Designing a minibinder against a DUF1540 protein

A tyrosine on a loop is the landmark of this site on the target, a DUF1540 domain-containing protein from Aminipila. Our starting binder is a helical miniprotein of 91 residues.

Target sequence: MPALQCTVVPCSYNEKGCCCRPSIQVKGQTAHVSTDTACQSFAEKTQNQMISGVQYHSPNQSLSVDCDAHRCVYNKDQKCSAESVAINYGYSGTECSSFKQS

Starting binder: SRLRRRRKIERFVRDLYRAFEAHEKKGERVDMNEFHERIRGFSSEERLELVDELIKRLPKKFAKPLSNLIRVILAVDPIFAMLYAEKLAAQ

Predicted structure:
């Protein structure tokens, strides 16, 4: 399971650069560059503050990353095999900055 | 000082515009984290002035990445969020 660093401060699951989810989904089926990817598990804080009962787990240093970016060298059967993954809030929104085209 | 603040804002606007143009023209990655780190050096009022200048001066084709930048500021700066909301309500 990759180590995760996430700078997406607007996400309700972000805590001090970690993610409180046990897994995330990265979307990028047509991606050729990192900015074509997105974290599908992103949930904006203001939206989640309105939802009563949302689970708030302890931050994880590593987690399962499901990913459909098949052009990424780290993608093995829709899972990320990288040692570490960086998720950033960039030009188009969330992105996997560890994306590397084969 | 007022001159130092004005230079800081002008430099930021120029650098962001160049980064966005390079992305559109050459596919270059925009290091948004670097820009957010620079914004940490701005007061809440300076951030409001910066955002106003960005909205006025950046081409409309950059509205989406600009809105993403603003959303980060809103998430980390409650004073800015209040000032920004008050500005929008006054329009």
């Amino acid at each position: 399971m990759p180590a995760l660093q996430c700078t997406v401060v607007p996400c309700s699951y972000n805590e001090k650069g970690c993610c409180c989810r046990p897994s995330i989904q990265v979307k990028g089926q047509t991606a050729h560059v990192s900015t074509d990817t997105a974290c599908q598990s992103f949930a904006e804080k203001t939206q989640n503050q309105m939802i009563s009962g949302v689970q708030y787990h302890s931050p994880n240093q590593s987690l399962s990353v499901d990913c459909d970016a098949h052009r990424c060298v780290y993608n093995k059967d829709q899972k990320c095999s990288a040692e570490s993954v960086a998720i950033n809030y960039g030009y188009s929104g969330t992105e996997c900055s560890s994306f590397k085209q084969s | 000082s007022r001159l130092r603040r004005r230079r800081k804002i002008e430099r930021f606007v120029r650098d962001l515009y160049r980064a966005f143009e390079a992305h559109e023209k050459k596919g270059e990655r925009v290091d948004m984290n670097e820009f957010h780190e620079r914004i940490r050096g701005f007061s809440s009022e300076e951030r409001l002035e910066l955002v106003d200048e960005l909205i006025k001066r950046l081409p409309k084709k950059f509205a989406k990445p600009l809105s993403n930048l603003i959303r980060v500021i809103l998430a980390v700066d409650p004073i800015f969020a209040m000032l920004y909301a008050e500005k929008l309500a006054a329009q």

That tyrosine, target Y91, is surrounded by binder F20, H23, V30 and P65, and hydrogen-bonds with binder E24. All structures and binding changes here are computed predictions, not measurements. Each candidate carries substitutions in the binder and is compared with the baseline, the best design so far.

1. We begin with N to F at position 68, in helix 4, where asparagine touches target Y89 and hydrogen-bonds to the backbone of target Y91. If this substitution is introduced, binding is predicted to improve, so it enters the baseline. The ring lies against target F42, Y89, G93 and T94, and in the shifted pose binder M32 forms a backbone hydrogen bond with target Y89. Burying an aromatic ring probably outweighs the lost polar contacts.

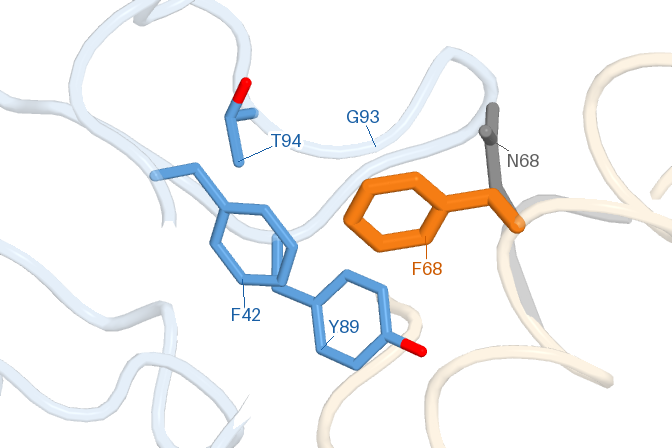
N to F at position 68, old side chain gray and overlaid on the new pose, new side chain orange, and target F42, Y89, G93 and T94 blue. Here and below, any dashes link polar atoms that lie close in one sampled model; a bond that most other predictions lack is treated as absent in the text.

2. Next come F to Y at position 20, which touches target Y91, and R to Y at position 71, which forms a salt bridge with target E44. Owing to the pair, the modelled complex weakens greatly, and the baseline stands. Each tyrosine keeps its predecessor's partner, but a neutral ring cannot form the salt bridge, a likely cost.

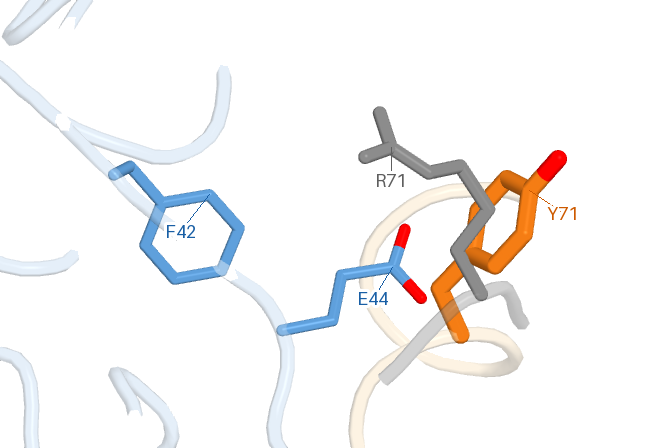
R to Y at position 71, with target F42 and E44.

3. Consider V to L at position 72, where valine rests on target P10. The takeaway is that predicted binding deteriorates, so valine stays. Leucine also reaches target F42 and Y89, while binder F68 loses target T94. The longer side chain may crowd the neighboring ring.

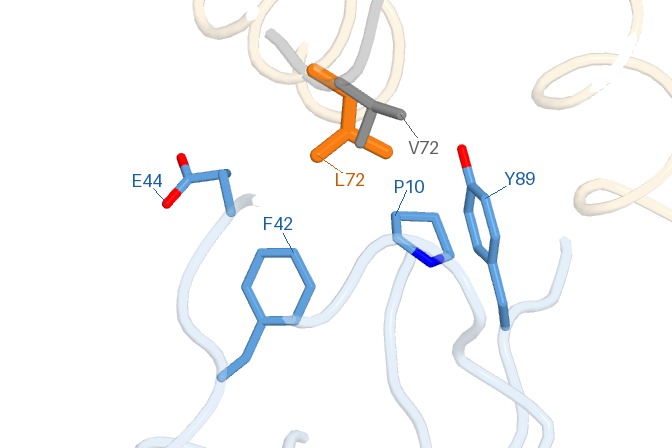
V to L at position 72, with target P10, F42, E44 and Y89.

4. This candidate combines P to W at position 65, beside target Y91, with F to M at position 68, on the patch around target F42 and Y89. When we examine predicted binding, the result is a large loss relative to the baseline. Tryptophan spreads over target Y89 to Y91 and methionine reaches target V8 and P10, but the binder moves and its M32 loses the backbone bond. Either substitution could be responsible.

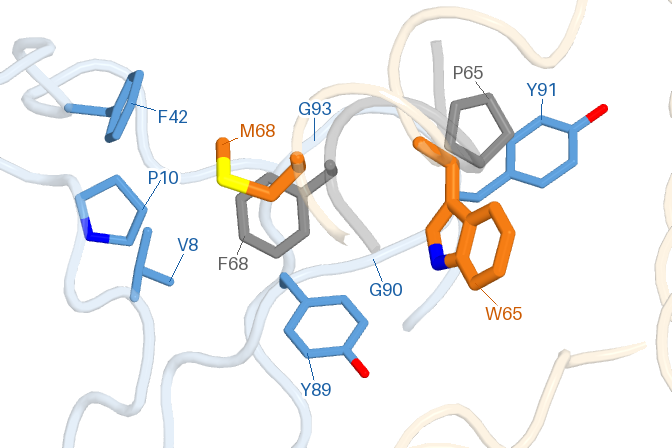
P to W at position 65 and F to M at position 68, with target residues including P10, F42, Y89 and Y91.

5. Now take R to L at position 71 alone, replacing the partner of target E44. This variant probably binds far worse, by prediction. Leucine still touches that glutamate, but the binder repositions, and its M32 and N33 lose their hydrogen bonds to the target backbone. The charge pair seems to help hold the whole pose.

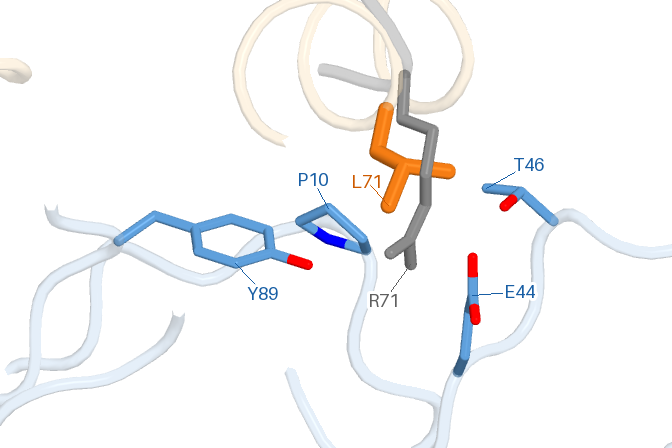
R to L at position 71, with target P10, E44, T46 and Y89.

6. D to E at position 31 accompanies H to F at position 36. The aspartate grazes target Y89, and the histidine lies against target V9, P10 and Y89. If both are introduced, binding is expected to weaken, so neither is kept. Glutamate finds no lasting contact and phenylalanine retains only target P10, suggesting that the smaller, polar histidine fits better.

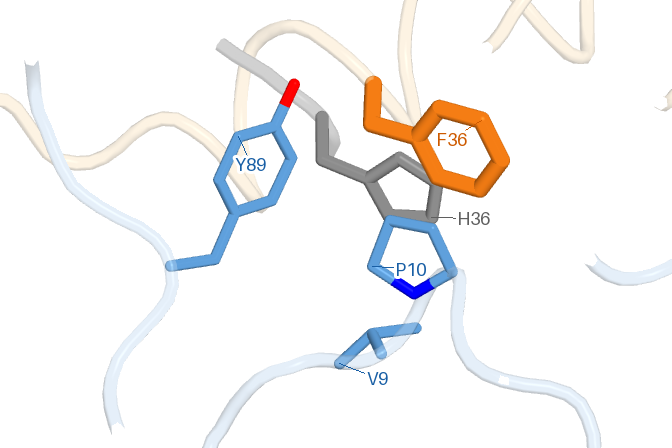
H to F at position 36, with target V9, P10 and Y89.

7. Here we have H to Y at position 23 and P to M at position 65. Both original residues touch target Y91, and histidine also meets target T35. Owing to these substitutions, the modelled complex weakens. Methionine gains a backbone hydrogen bond with target Y91, but binder E24 loses its bond to that residue and the target T35 contact disappears. The trade appears unfavorable, and the baseline stands.

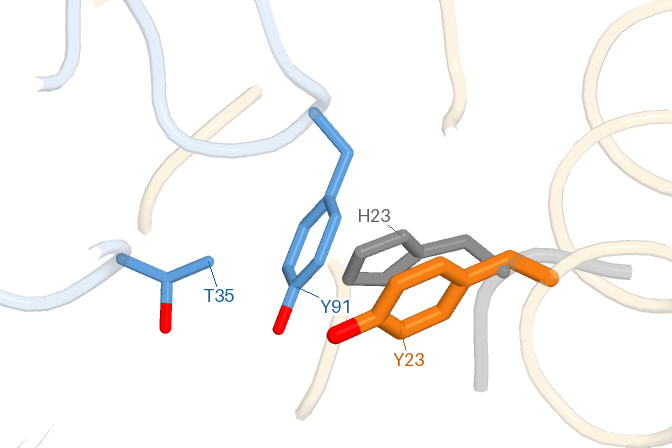
H to Y at position 23, with target T35 and Y91.

8. R to Q at position 38 and F to Y at position 42 alter binder residues that make no consistent contact with the target. Here the takeaway is that predicted binding improves, and both join the baseline. Neither new residue engages the target, although binder F62 now meets target Y91 and binder H36 leaves target Y89. The contacts do not explain the gain.

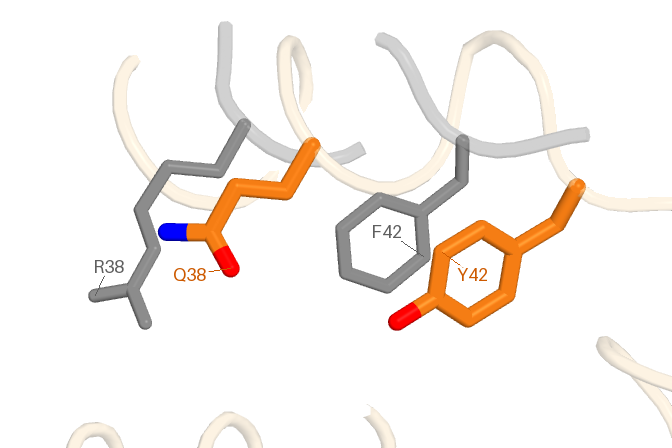
R to Q at position 38 and F to Y at position 42, with no target residue close enough to draw.

9. R to L at position 71, opposite target E44, now comes with A to K at position 85, off the interface. Examining computed binding, we find a large loss against the baseline. Lysine makes no stable contact, while leucine touches target E44 without a salt bridge. The result matches candidate 5, so the missing arginine is probably explanation enough.

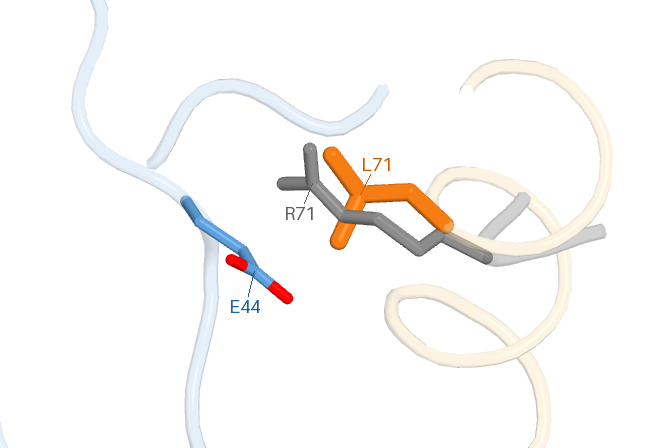
R to L at position 71, with target E44.

10. R to D at position 29 is paired with F to Y at position 68. The arginine bonds with target E95 and S97, and the phenylalanine covers target F42, Y89, G93 and T94. The prediction is that this variant probably binds far worse. Aspartate touches target V33 instead, and in an altered pose tyrosine trades target F42 and T94 for Y91 and S92. Its hydroxyl may suit the patch poorly, though the charge reversal could also contribute.

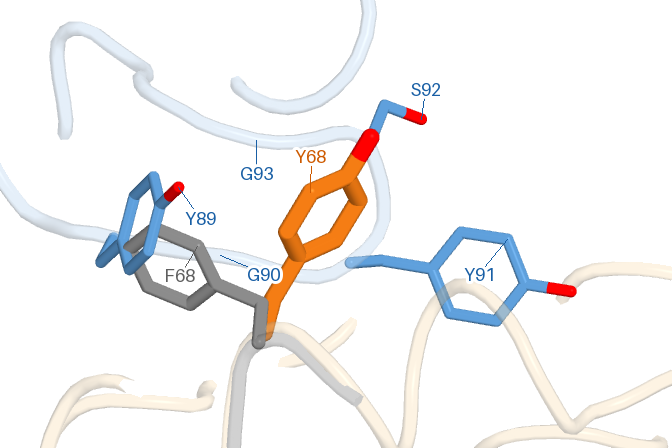
F to Y at position 68, with target Y89 through G93.

11. Take F to Y at position 20, against target Y91, with V to A at position 72, against target P10. If these are introduced, predicted binding weakens sharply. Both keep their partners, so the contacts explain little. Alanine may fill the space too loosely, or the added hydroxyl may be costly to bury.

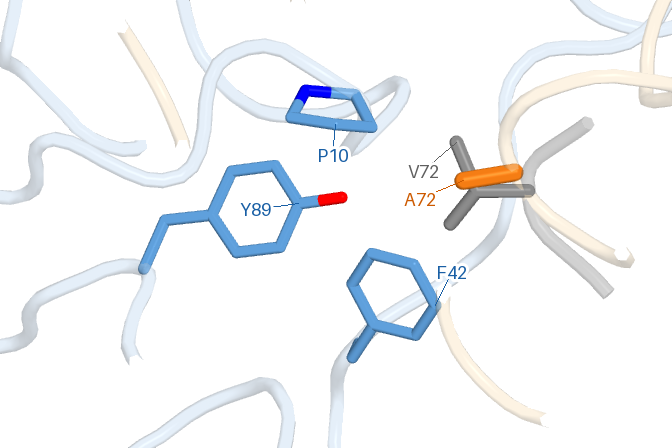
V to A at position 72, with target P10, F42 and Y89.

12. E to P at position 24 replaces a hydrogen-bond partner of target Y91, and F to I at position 68 replaces the ring on target F42 and Y89. Owing to the two, the complex is predicted to weaken greatly. No reliable pose emerges, so we cannot assign new contacts. Proline may disturb helix 1, and isoleucine lacks a flat aromatic face.

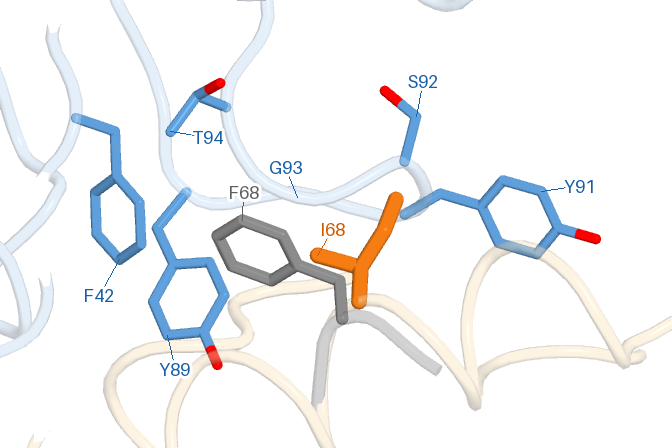
F to I at position 68, overlaid on the earlier pose, with target residues including F42, Y89 and T94.

13. R to E at position 71 and A to K at position 75 change two residues that contact target E44. The takeaway is that computed binding deteriorates badly. Lysine hydrogen-bonds to the backbone of target K45, but the new glutamate has no settled partner. Repulsion from target E44 plausibly replaces the former attraction.

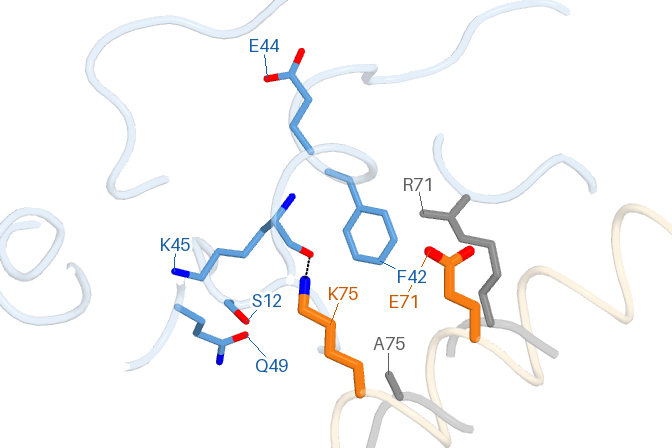
R to E at position 71 and A to K at position 75, with target residues including F42, E44 and K45.

14. F to N at position 68 restores the starting residue where the ring meets target F42, Y89, G93 and T94. Predicted binding, on examination, shows a large loss relative to the baseline, which remains candidate 8. Asparagine recovers its bond to the backbone of target Y91, but the pose changes and binder M32 and N33 lose their bonds to the target backbone. This supports our reading of candidate 1.

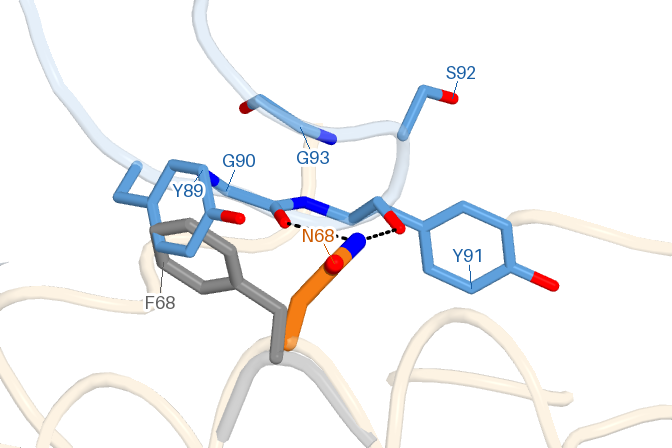
F to N at position 68, with target Y89 through G93.

15. N to L at position 33 comes with K to A at position 61. The asparagine hydrogen-bonds to the backbone of target T7 and touches target Y89, while the lysine only brushes target Y91. As modelled, the variant probably binds far worse. Leucine settles on target P10 and Y89, the binder shifts, and its E24 and M32 lose their hydrogen bonds. The amide may help align the chains, although it is not tested alone.

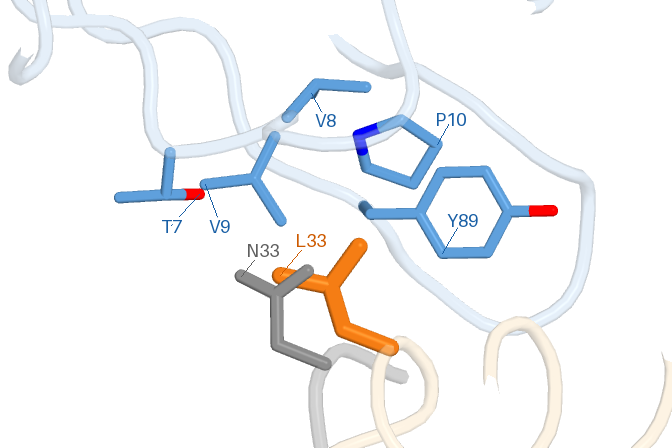
N to L at position 33, with target T7 through P10 and Y89.

16. R to K at position 29 replaces the partner of target E95 and S97, and V to N at position 76 replaces a loop residue skimming target K45 and Q47. If both are introduced, binding is predicted to improve, and they enter the baseline. Lysine holds no regular contact, but asparagine touches target T46 and hydrogen-bonds to the backbone of target Q47. An amide plausibly suits this polar loop, though the credit cannot be divided.

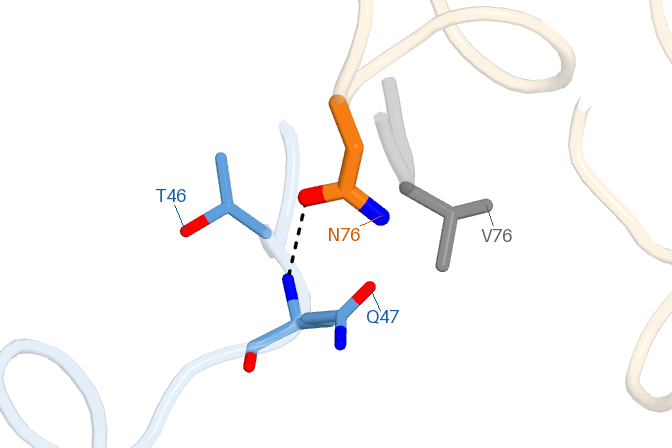
V to N at position 76, with target T46 and Q47.

17. V to L at position 72, over target P10, is now tried on this baseline. Owing to it, the modelled complex weakens greatly, and valine stays. Leucine adds target F42, E44 and Y89, but binder F68 loses target T94 and binder R71 loses target F42. Its extra contacts again seem to come at its neighbors' expense.

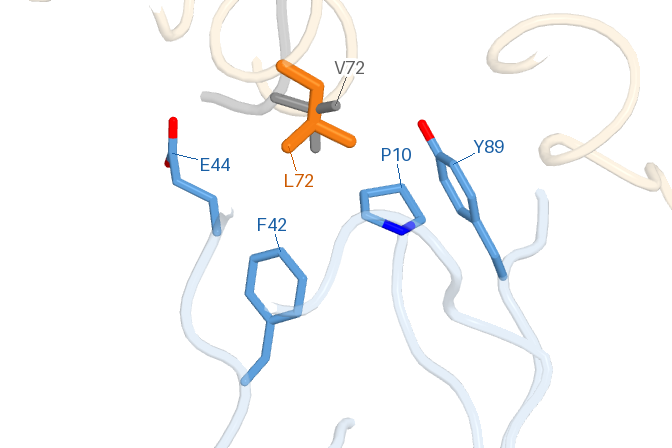
V to L at position 72, with target P10, F42, E44 and Y89.

The best design is candidate 16, which is predicted to bind far better than the start. Its new residues are K29, Q38, Y42, F68 and N76.

Final binder: SRLRRRRKIERFVRDLYRAFEAHEKKGEKVDMNEFHEQIRGYSSEERLELVDELIKRLPKKFAKPLSFLIRVILANDPIFAMLYAEKLAAQ

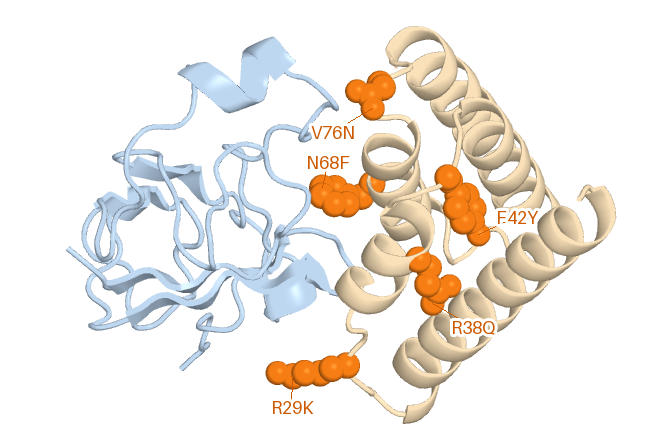
The final complex, target pale blue and binder pale orange, with side chains that differ from the start as orange spheres.

What does this target want? The predictions most clearly favor three residues on binder helix 4: phenylalanine at 68 against target F42 and Y89, positively charged arginine at 71 opposite target E44, and compact valine at 72 on target P10. Each is supported by a single substitution.

With less certainty, since the evidence comes from pairs, they favor binder amides at 33 and 76 that bond to the target backbone, histidine at 36, and binder F20, H23, E24 and P65 around target Y91. Every improved design also has the backbone bond between binder M32 and target Y89. The predictions argue against removing or reversing the charge at binder position 71, replacing the plain ring at 68, or adding bulk at 72, even when the new side chain touches more of the target.